Mutating an antibody Fv against a DUF4160 protein

The target was a DUF4160 domain-containing protein from Pseudomonadota, possibly a single domain of it: MVTTARFDDVRVVIYSNDHRPCHVHVMNWEHEAVFHLRCPEGPPQLRINYGFTYRRLKLLCALLTEDLAYQCQQWKEIHGDFD

The starting Fv, with its heavy chain (HC) and light chain (LC) each numbered sequentially, was: VH: QVQLKESGPGLVAPSQSLSITCTVSGLSLTSNGLNWVRQPPGKGLEWLGMIASDGRTTYNSTLKSRLSISKDNSKSQIFLKMNSLQTIDDARYYCVRFDDTDFIRTYWGQGTLVTVSA VL: QAVVTQESALTTSPGETVTLTCRSSTGAVIEYYDVNWVQEKPDHLFTGLIGATNNRQPGVPARFSGSLIGDKAALTITGAQTEDEAIYFCALYRRGVLVFGGGTKLTVL

Backbone model:
């Protein structure tokens, strides 16, 4: 796994064992969410939520949107293509 | 400075219930979850369960029917209750804070020894 | 009912590099877990070494590192010291559930 970013109490992770389409896991000890990045243009779209509030998910999506180019680059370095 | 201190009964009769309190200082229970772990004499570690900052609990599936974890945020205390104790439950019981996503720090209590005897 | 497997014992010498491993014996993919490494010294002195698979905890010597190697998590001690003689537990964490391995007794001669 590769930790590609840290936002306060969460980390953004790309697993080498995961398959397309391009996505990230956002997690802390208590919660997890999966966002489809929709590389290269975005916007990121929530796929799965395990325990984050709606307000937290909106914030996380906004942070991923700001970091989208880097996250897509990291996905491509690990998996070779977006889809 | 973070401190976790367990307080328990020491001796418990077979088939009775165990109650252990972990008193926490230096951490807020509204922003930190805690875990219960035990170590039988001469053996390895066994995770019992956790209580999250929002009060959600998870338990070791093999022990779930006998366990209850709760907390009192205002007293900074986490509680373990285990029913139907037998001698196989002899262990040192710990409260532990695993995994802080900011700086992955683990804090251990000193543990409290529990012996099940007639 | 996940079972986590570690070497029961390893022996090394001061200055040598030693690697302790940790895996799920049920075939679960180790990458999807947060792997924690914990050191036990006498008397019941527990020290967290590694969290989130590869994050060295504050105050832990730089000779300790965590990684994934194939289907295993690994704790590597680069340049082992005599004070590293201890029991080392790994724990696999996912979605609120934690499972310890049986522990590895490391002897440094």
């Amino acid at each position: 796994m590769v930790t590609t970013a840290r936002f306060d109490d969460v980390r953004v992770v790309i697993y080498s064992n995961d398959h397309r389409p391009c996505h990230v896991h956002v997690m802390n000890w208590e919660h997890e969410a999966v966002f489809h990045l929709r590389c290269p243009e975005g916007p990121p779209q929530l796929r799965i939520n395990y325990g984050f509030t709606y307000r937290r998910l909106k914030l996380l999506c906004a942070l991923l949107t700001e970091d989208l180019a880097y996250q897509c680059q990291q996905w491509k370095e690990i998996h070779g293509d977006f889809d | 400075q973070v401190q976790l201190k367990e307080s328990g009964p020491g001796l418990v009769a077979p088939s009775q219930s165990l109650s252990i309190t972990c008193t926490v200082s230096g951490l807020s229970l509204t922003s930190n979850g805690l875990n219960w772990v035990r170590q039988p004499p001469g053996k390895g570690l066994e995770w019992l369960g956790m209580i999250a900052s929002d009060g959600r609990t998870t338990y070791n599936s093999t022990l779930k029917s006998r366990l209850s974890i709760s907390k009192d945020n205002s007293k900074s205390q986490i509680f373990l209750k285990m029913n139907s104790l037998q001698t196989i439950d002899d262990a040192r019981y710990y409260c532990v804070r695993f995994d802080d996503t900011d700086f992955i720090r683990t804090y251990w209590g000193q543990g409290t020894l529990v012996t099940v005897s007639a | 009912q996940a079972v986590v497997t570690q070497e029961s014992a390893l022996t090394t010498s001061p200055g040598e590099t030693v690697t302790l491993t940790c895996r799920s014996s049920t075939g679960a993919v180790i990458e999807y877990y947060d792997v924690n490494w914990v050191q036990e010294k006498p008397d019941h002195l527990f020290t967290g070494l590694i969290g989130a698979t590869n994050n060295r905890q504050p105050g832990v010597p730089a000779r300790f590192s965590g990684s994934l190697i194939g289907d295993k998590a690994a704790l590597t001690i680069t340049g082992a010291q005599t004070e590293d003689e201890a029991i080392y537990f790994c724990a696999l964490y996912r979605r609120g559930v934690l499972v310890f391995g049986g522990g590895t007794k490391l002897t440094v001669l």

Every structure and every change in binding here came from prediction, not from measurement.

We begin with HC A52F, in CDR-H2, where the alanine rested against the target's E30. Introduced into the starting design, it produced a predicted gain in binding. The phenylalanine kept that contact, HC M50 and LC L98 now met the target's W29, and LC N55 hydrogen-bonded to target R6. The larger ring probably filled spare room and helped seat the neighboring loops. This mutant became the current lead.

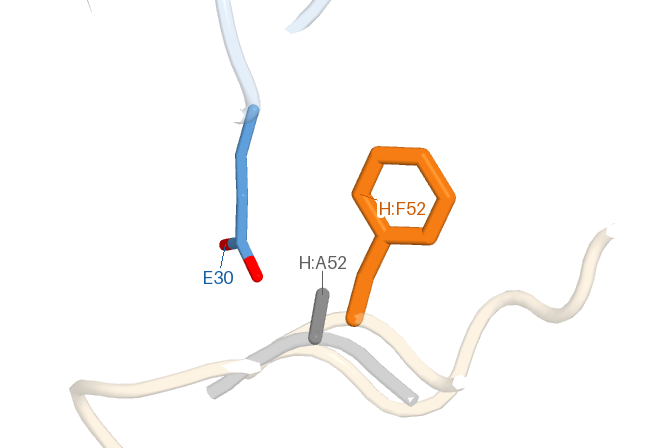
HC A52F beside target E30, with the old side chain gray, the new one orange and target residues blue. Dashes in these pictures mark polar contacts in a single prediction; the text follows the consensus of the predictions, so the two can differ.

Next came LC E31R, in CDR-L1. The glutamate hydrogen-bonded to the backbone of target M1, S16 and N17 and to the latter two side chains, and lay against Y15. Once this mutation was made, the binder was expected to grip far more loosely than the current lead, and it had no reliable modelled position on the target. A carboxylate accepts hydrogen bonds whereas arginine donates them, so this site likely needed an acceptor. The glutamate stayed.

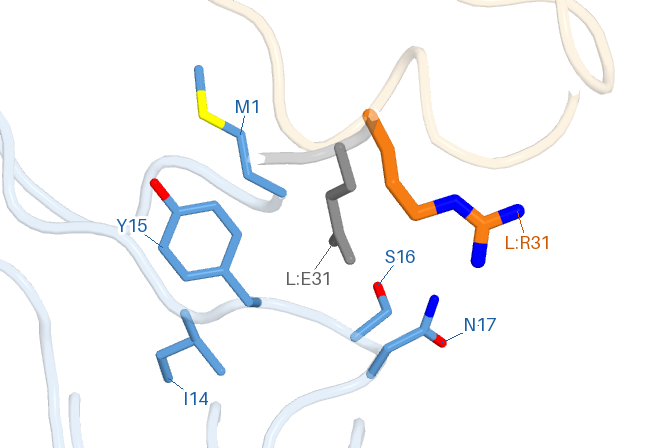
LC E31R with target M1, I14, Y15, S16 and N17.

The next mutant combined LC N36Y, LC A52L and LC Q57L. The asparagine touched target W29, the alanine grazed M1 and R11, and the glutamine had no steady partner. Following these mutations, the binder was predicted to bind more tightly. LC Y36 lay against W29, LC L52 only brushed R11, LC L57 remained out of contact, and LC N55 lost its bond to R6. An aromatic neighbor plausibly suited the tryptophan, though no mutation was tested separately. All three entered the current lead.

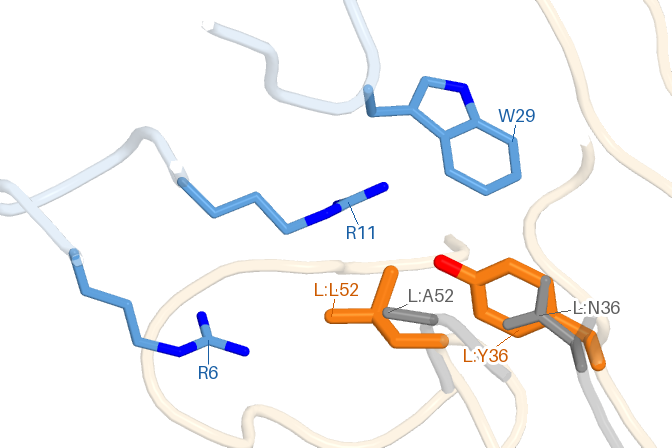
LC N36Y and LC A52L with target R6, R11 and W29.

Then came HC F52A, HC R56K, LC Y32R and LC L52A. The HC phenylalanine touched target E30, and the arginine bonded to its backbone. The LC tyrosine covered Y15 and hydrogen-bonded to N17 and D18, while the leucine skimmed R11. Against the target, this mutant performed far worse in prediction than the current lead, which was kept. Its placement was too uncertain to read contacts from, but removing rings at two separate patches may have been costly.

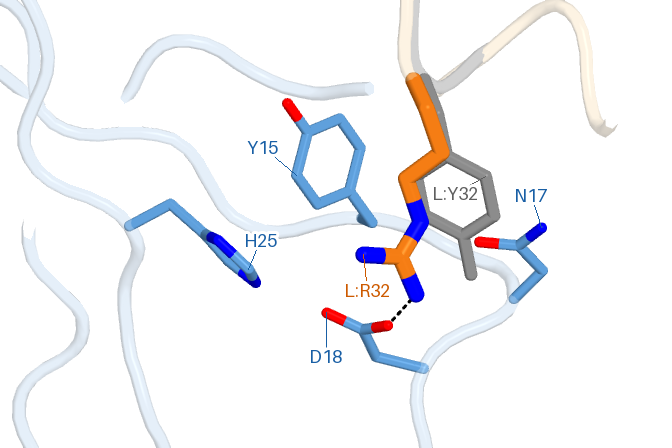
LC Y32R with target Y15, N17, D18 and H25.

HC F52W and HC F98H were then joined with LC Y93I and LC R95S. HC F52 sat against target E30, while HC F98 and LC Y93 flanked W29, the tyrosine also bonding to its backbone. LC R95 formed a salt bridge with E32 and leaned on Y50. Introduced into the current lead, the set produced a large predicted loss and was dropped. No dependable complex emerged. Isoleucine offers no side-chain hydrogen bond and serine no charge, so both CDR-L3 mutations were reasonable suspects.

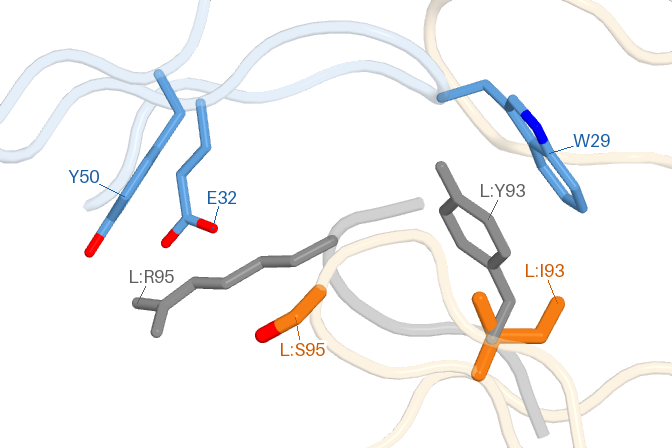
LC R95S and LC Y93I, overlaid on the lead's pose, with target W29, E32 and Y50.

Another mutant carried HC F52D, LC E31D, LC Y32F and LC R95S. The original residues engaged, respectively, target E30, M1 and the Y15 to N17 loop, that loop through D18, and E32 with Y50. Once these mutations were made, the computed grip was far looser, and the current lead stood. The model could not settle on an arrangement. Possibly an acid beside E30 was repelled, and even conservative swaps can matter: aspartate shortens glutamate's reach, and phenylalanine lacks tyrosine's hydroxyl.

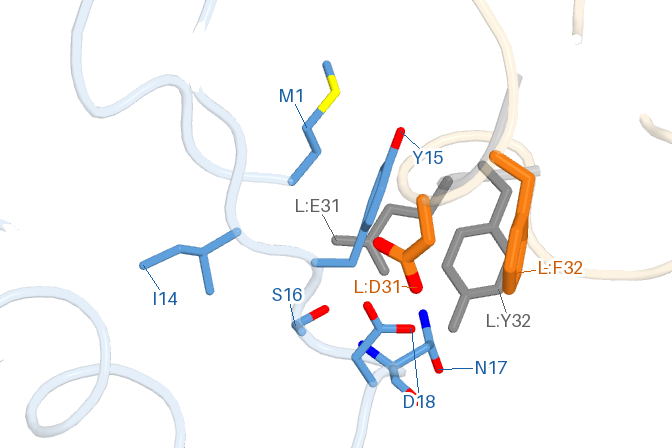
LC E31D and LC Y32F, overlaid on the lead's pose, with target M1 and I14 through D18.

Now take HC R56S, HC D100S, LC Y36L and LC R95Y. HC R56 bonded to the target's E30 backbone, HC D100 and LC Y36 touched W29, and LC R95 paired with E32 beside Y50. Following these mutations, the binder was predicted to bind far less tightly, so none was kept. With no trustworthy structure to inspect, we can only suspect that removing two arginines near acidic target residues contributed.

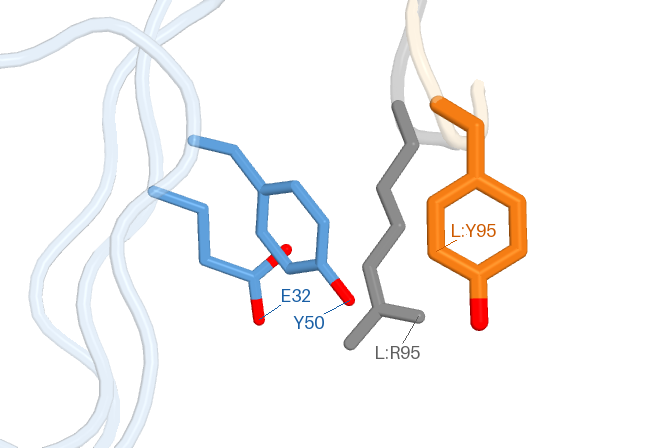
LC R95Y, overlaid on the lead's pose, with target E32 and Y50.

HC S53K, HC D100E, LC Y32H and LC L52V followed. The serine hydrogen-bonded to target E30, the aspartate touched W29, the tyrosine spanned Y15, N17 and D18, and the leucine grazed R11. Against the target, this mutant was computed to perform worse than the current lead and was set aside. HC K53 gained a salt bridge to D9 but lacked the serine's side-chain bond to E30. HC G33 also lost its bond to E30, and the acidic HC D54 came close to that glutamate. LC H32 held Y15 and D18 but released N17. The new bridge apparently could not repay these losses.

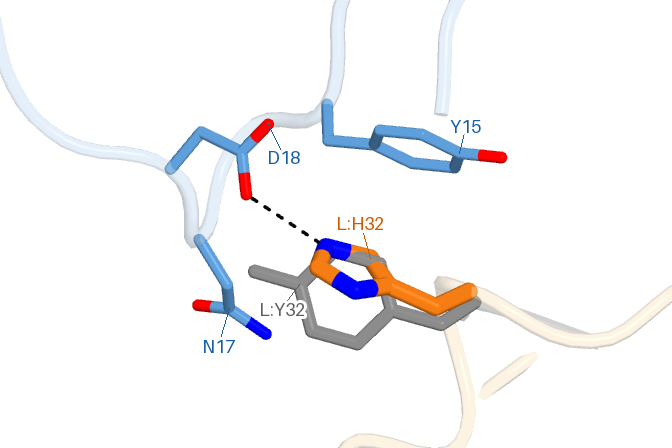
LC Y32H with target Y15, N17 and D18.

HC T58S changed a CDR-H2 threonine that had no steady contact with the target. Introduced into the current lead, it produced essentially no net change in predicted binding. The serine found no partner either, so the missing methyl group presumably mattered little. The threonine was retained.

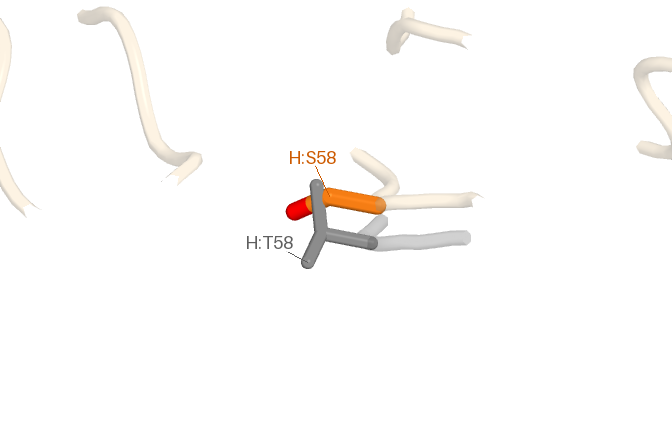
HC T58S, with no target residue near enough to draw.

The next set was HC D99S, HC I104E, LC A28T and LC V29A. Of the old residues, only the valine consistently touched the target, at N17. Once these mutations were made, the binder was expected to grip more tightly than the current lead. HC S99 just reached W29, LC A29 only skimmed N17, the other two stayed clear, and HC T101 lost a contact with D9. These contacts did not explain the gain, which may have come from loop shape. All four were carried forward as the current lead.

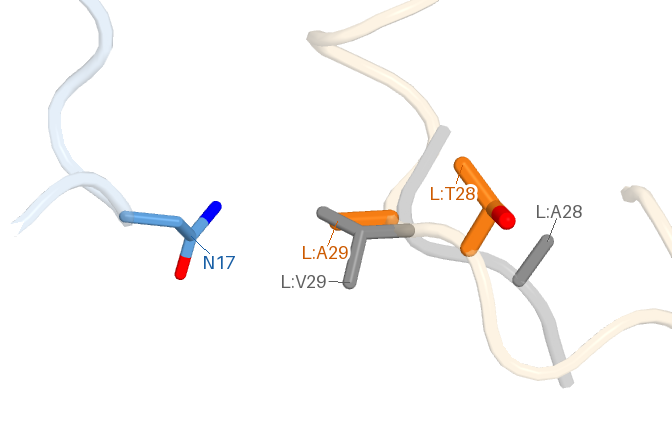
LC V29A and LC A28T with target N17.

Then came HC F52L, HC F98P, LC Y36N and LC Y93K. HC F52 adjoined target E30, and the other three rings surrounded W29, both tyrosines hydrogen-bonding to it. Following these mutations, predicted binding was far weaker, and the lead was unchanged. HC L52, HC P98 and LC K93 still reached their partners, but LC N36 did not. HC N35 also left W29, and HC S53 lost its bonds to E30. Stripping out the aromatic rings probably loosened the enclosure around the tryptophan.

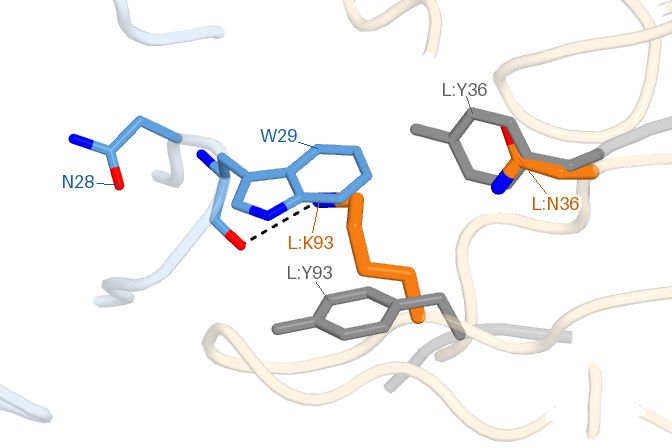
LC Y93K and LC Y36N with target N28 and W29.

Consider next HC N35I, HC D54H, LC E31T and LC Y32N. The asparagine touched target W29 and the aspartate grazed E30, while the LC pair held M1 and the Y15 to D18 loop. Against the target, the mutant performed far worse in prediction and was discarded. It had no convincing docked position. Threonine and asparagine are polar, but may have been too short to reproduce the hold on that loop.

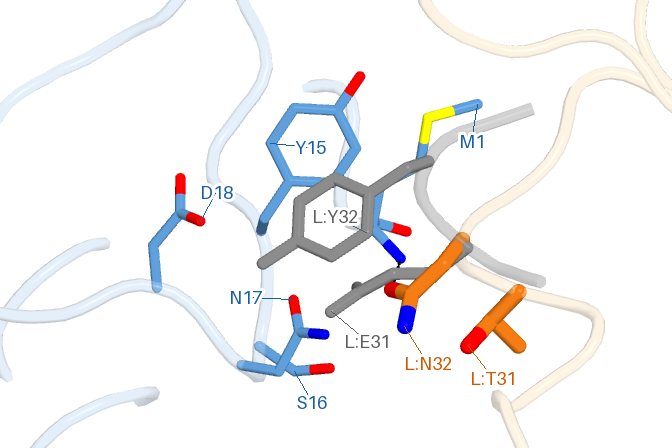
LC E31T and LC Y32N with target M1 and Y15 through D18.

HC F98H, HC D100Q, LC Y32L and LC L98M were tried together. HC F98 and LC L98 lined target W29, HC D100 now touched N28 and bonded to the W29 backbone, and LC Y32 engaged Y15, N17 and D18. Introduced into the current lead, they produced a large computed loss and were not retained. The W29 packing survived, but HC Q100 lacked the backbone bond and the N28 contact, and LC L32 reached only Y15. Packing alone seemed unable to replace the polar contacts.

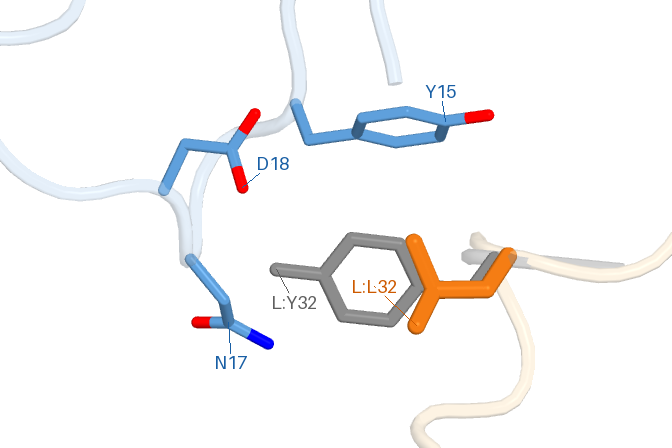
LC Y32L with target Y15, N17 and D18.

HC N35I, HC S53R and HC D100I came next. The asparagine and aspartate bordered target W29, the latter bonding to its backbone, and the serine hydrogen-bonded to E30. Once these mutations were made, the predicted grip was looser than that of the current lead, which stayed. Both isoleucines touched W29, and HC R53 formed salt bridges with D9 and E30. However, backbone hydrogen bonds involving HC positions 33, 53 and 100 disappeared. As with lysine, a long basic residue at HC 53 may have disturbed the close fit around E30.

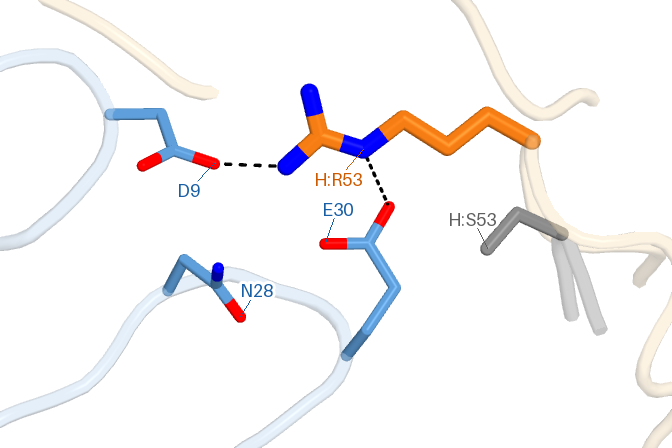
HC S53R with target D9, N28 and E30.

Another combination was HC F52A, LC A29V and LC Y32R. The phenylalanine met target E30, the alanine skimmed N17, and the tyrosine lay along Y15, N17 and D18. Following these mutations, the binder was predicted to bind far less tightly, and the lead was kept. HC A52 still touched E30, LC V29 met N17, and LC R32 touched Y15 and formed a salt bridge with D18. Yet HC N35 left W29, and HC D100 lost N28 and its bond to the W29 backbone. An added charge pair evidently did not offset the poorer seating.

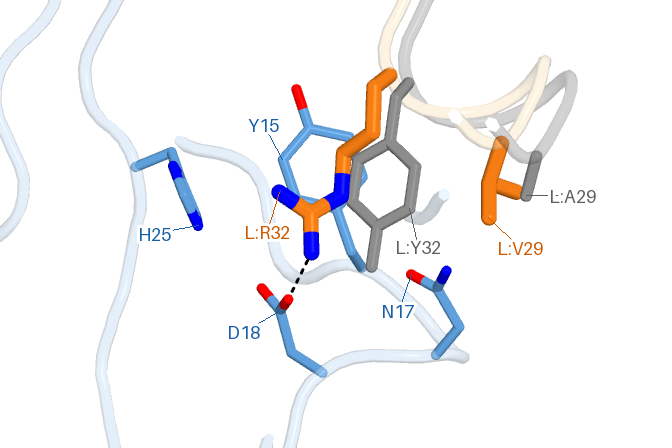
LC Y32R and LC A29V with target Y15, N17, D18 and H25.

HC D54Y was then combined with LC Y32G, LC D34S and LC N55K. HC D54 and LC N55 only brushed target E30 and R6, respectively, while LC Y32 held the Y15 to D18 loop and LC D34 formed a salt bridge with R11. Against the target, this mutant was computed to perform far worse and was dropped. Its binding mode was unresolved, but losing both the tyrosine ring and the acid facing R11 was a plausible cause.

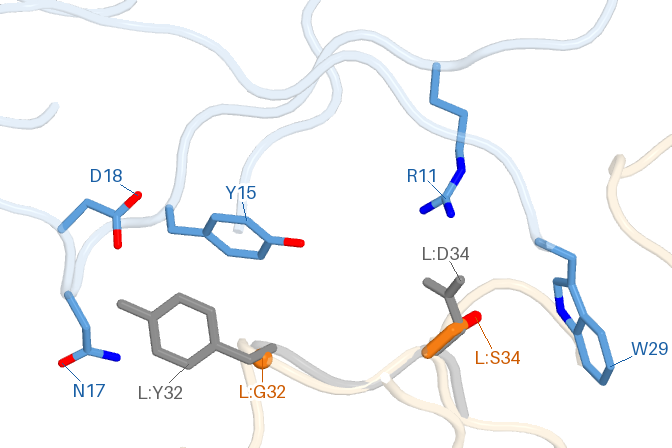
LC Y32G and LC D34S, overlaid on the lead's pose, with target R11, Y15, N17, D18 and W29.

Now consider HC F52A, HC R105K, LC T28A and LC Y36N. The phenylalanine touched target E30 and the tyrosine lay against W29 and hydrogen-bonded to it, while the other two had no steady contact. Introduced into the current lead, these produced a large predicted loss and were not kept. LC N36 scarcely reached W29, and HC N35 and HC D100 lost the same contacts as when HC F52A accompanied LC A29V and LC Y32R. That recurrence suggested the phenylalanine helped position the heavy chain around W29.

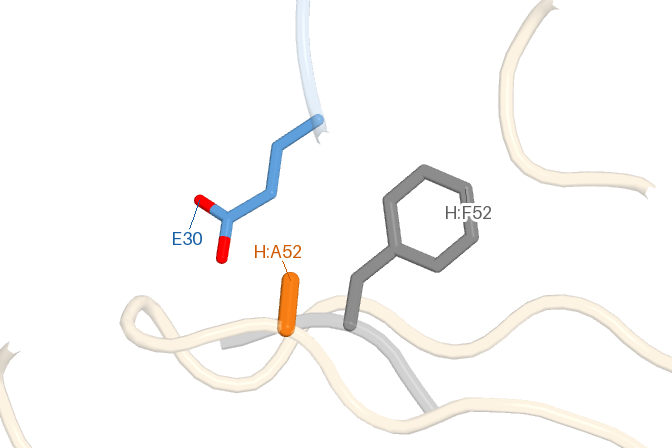
HC F52A with target E30.

The best design overall therefore carried HC A52F, D99S and I104E, with LC A28T, V29A, N36Y, A52L and Q57L. It was predicted to bind far better than the starting Fv, with a confidently modelled interface.

Its sequence was: VH: QVQLKESGPGLVAPSQSLSITCTVSGLSLTSNGLNWVRQPPGKGLEWLGMIFSDGRTTYNSTLKSRLSISKDNSKSQIFLKMNSLQTIDDARYYCVRFSDTDFERTYWGQGTLVTVSA VL: QAVVTQESALTTSPGETVTLTCRSSTGTAIEYYDVYWVQEKPDHLFTGLIGLTNNRLPGVPARFSGSLIGDKAALTITGAQTEDEAIYFCALYRRGVLVFGGGTKLTVL

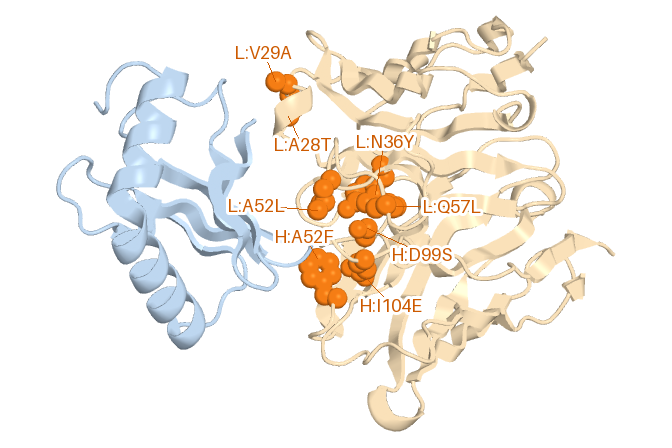
The whole final complex, with the target pale blue, the binder pale orange and side chains differing from the start as orange spheres.

So what did this target want? The predictions favored enclosing its W29 with aromatic rings at HC F98, LC Y36 and LC Y93, supported by HC N35, HC M50 and LC L98, with HC D100 bonding to the tryptophan's backbone. At target E30, they favored phenylalanine at HC 52, a small hydrogen-bonding serine at HC 53, and backbone contacts involving HC G33 and HC R56. The target's Y15 to D18 loop suited a long acceptor, LC E31, beside a hydroxyl-bearing ring, LC Y32. Complementary charges completed the modelled interface: HC D102 with target R6, LC D34 with R11, and LC R95 with E32.

The predictions argued against reversing the charge at LC 31, shrinking the aromatic residues, and trading close hydrogen bonds for new salt bridges. Only HC F52 and LC E31 showed their value through single mutations, so the other preferences remained inferences from modelled contacts and combined mutants.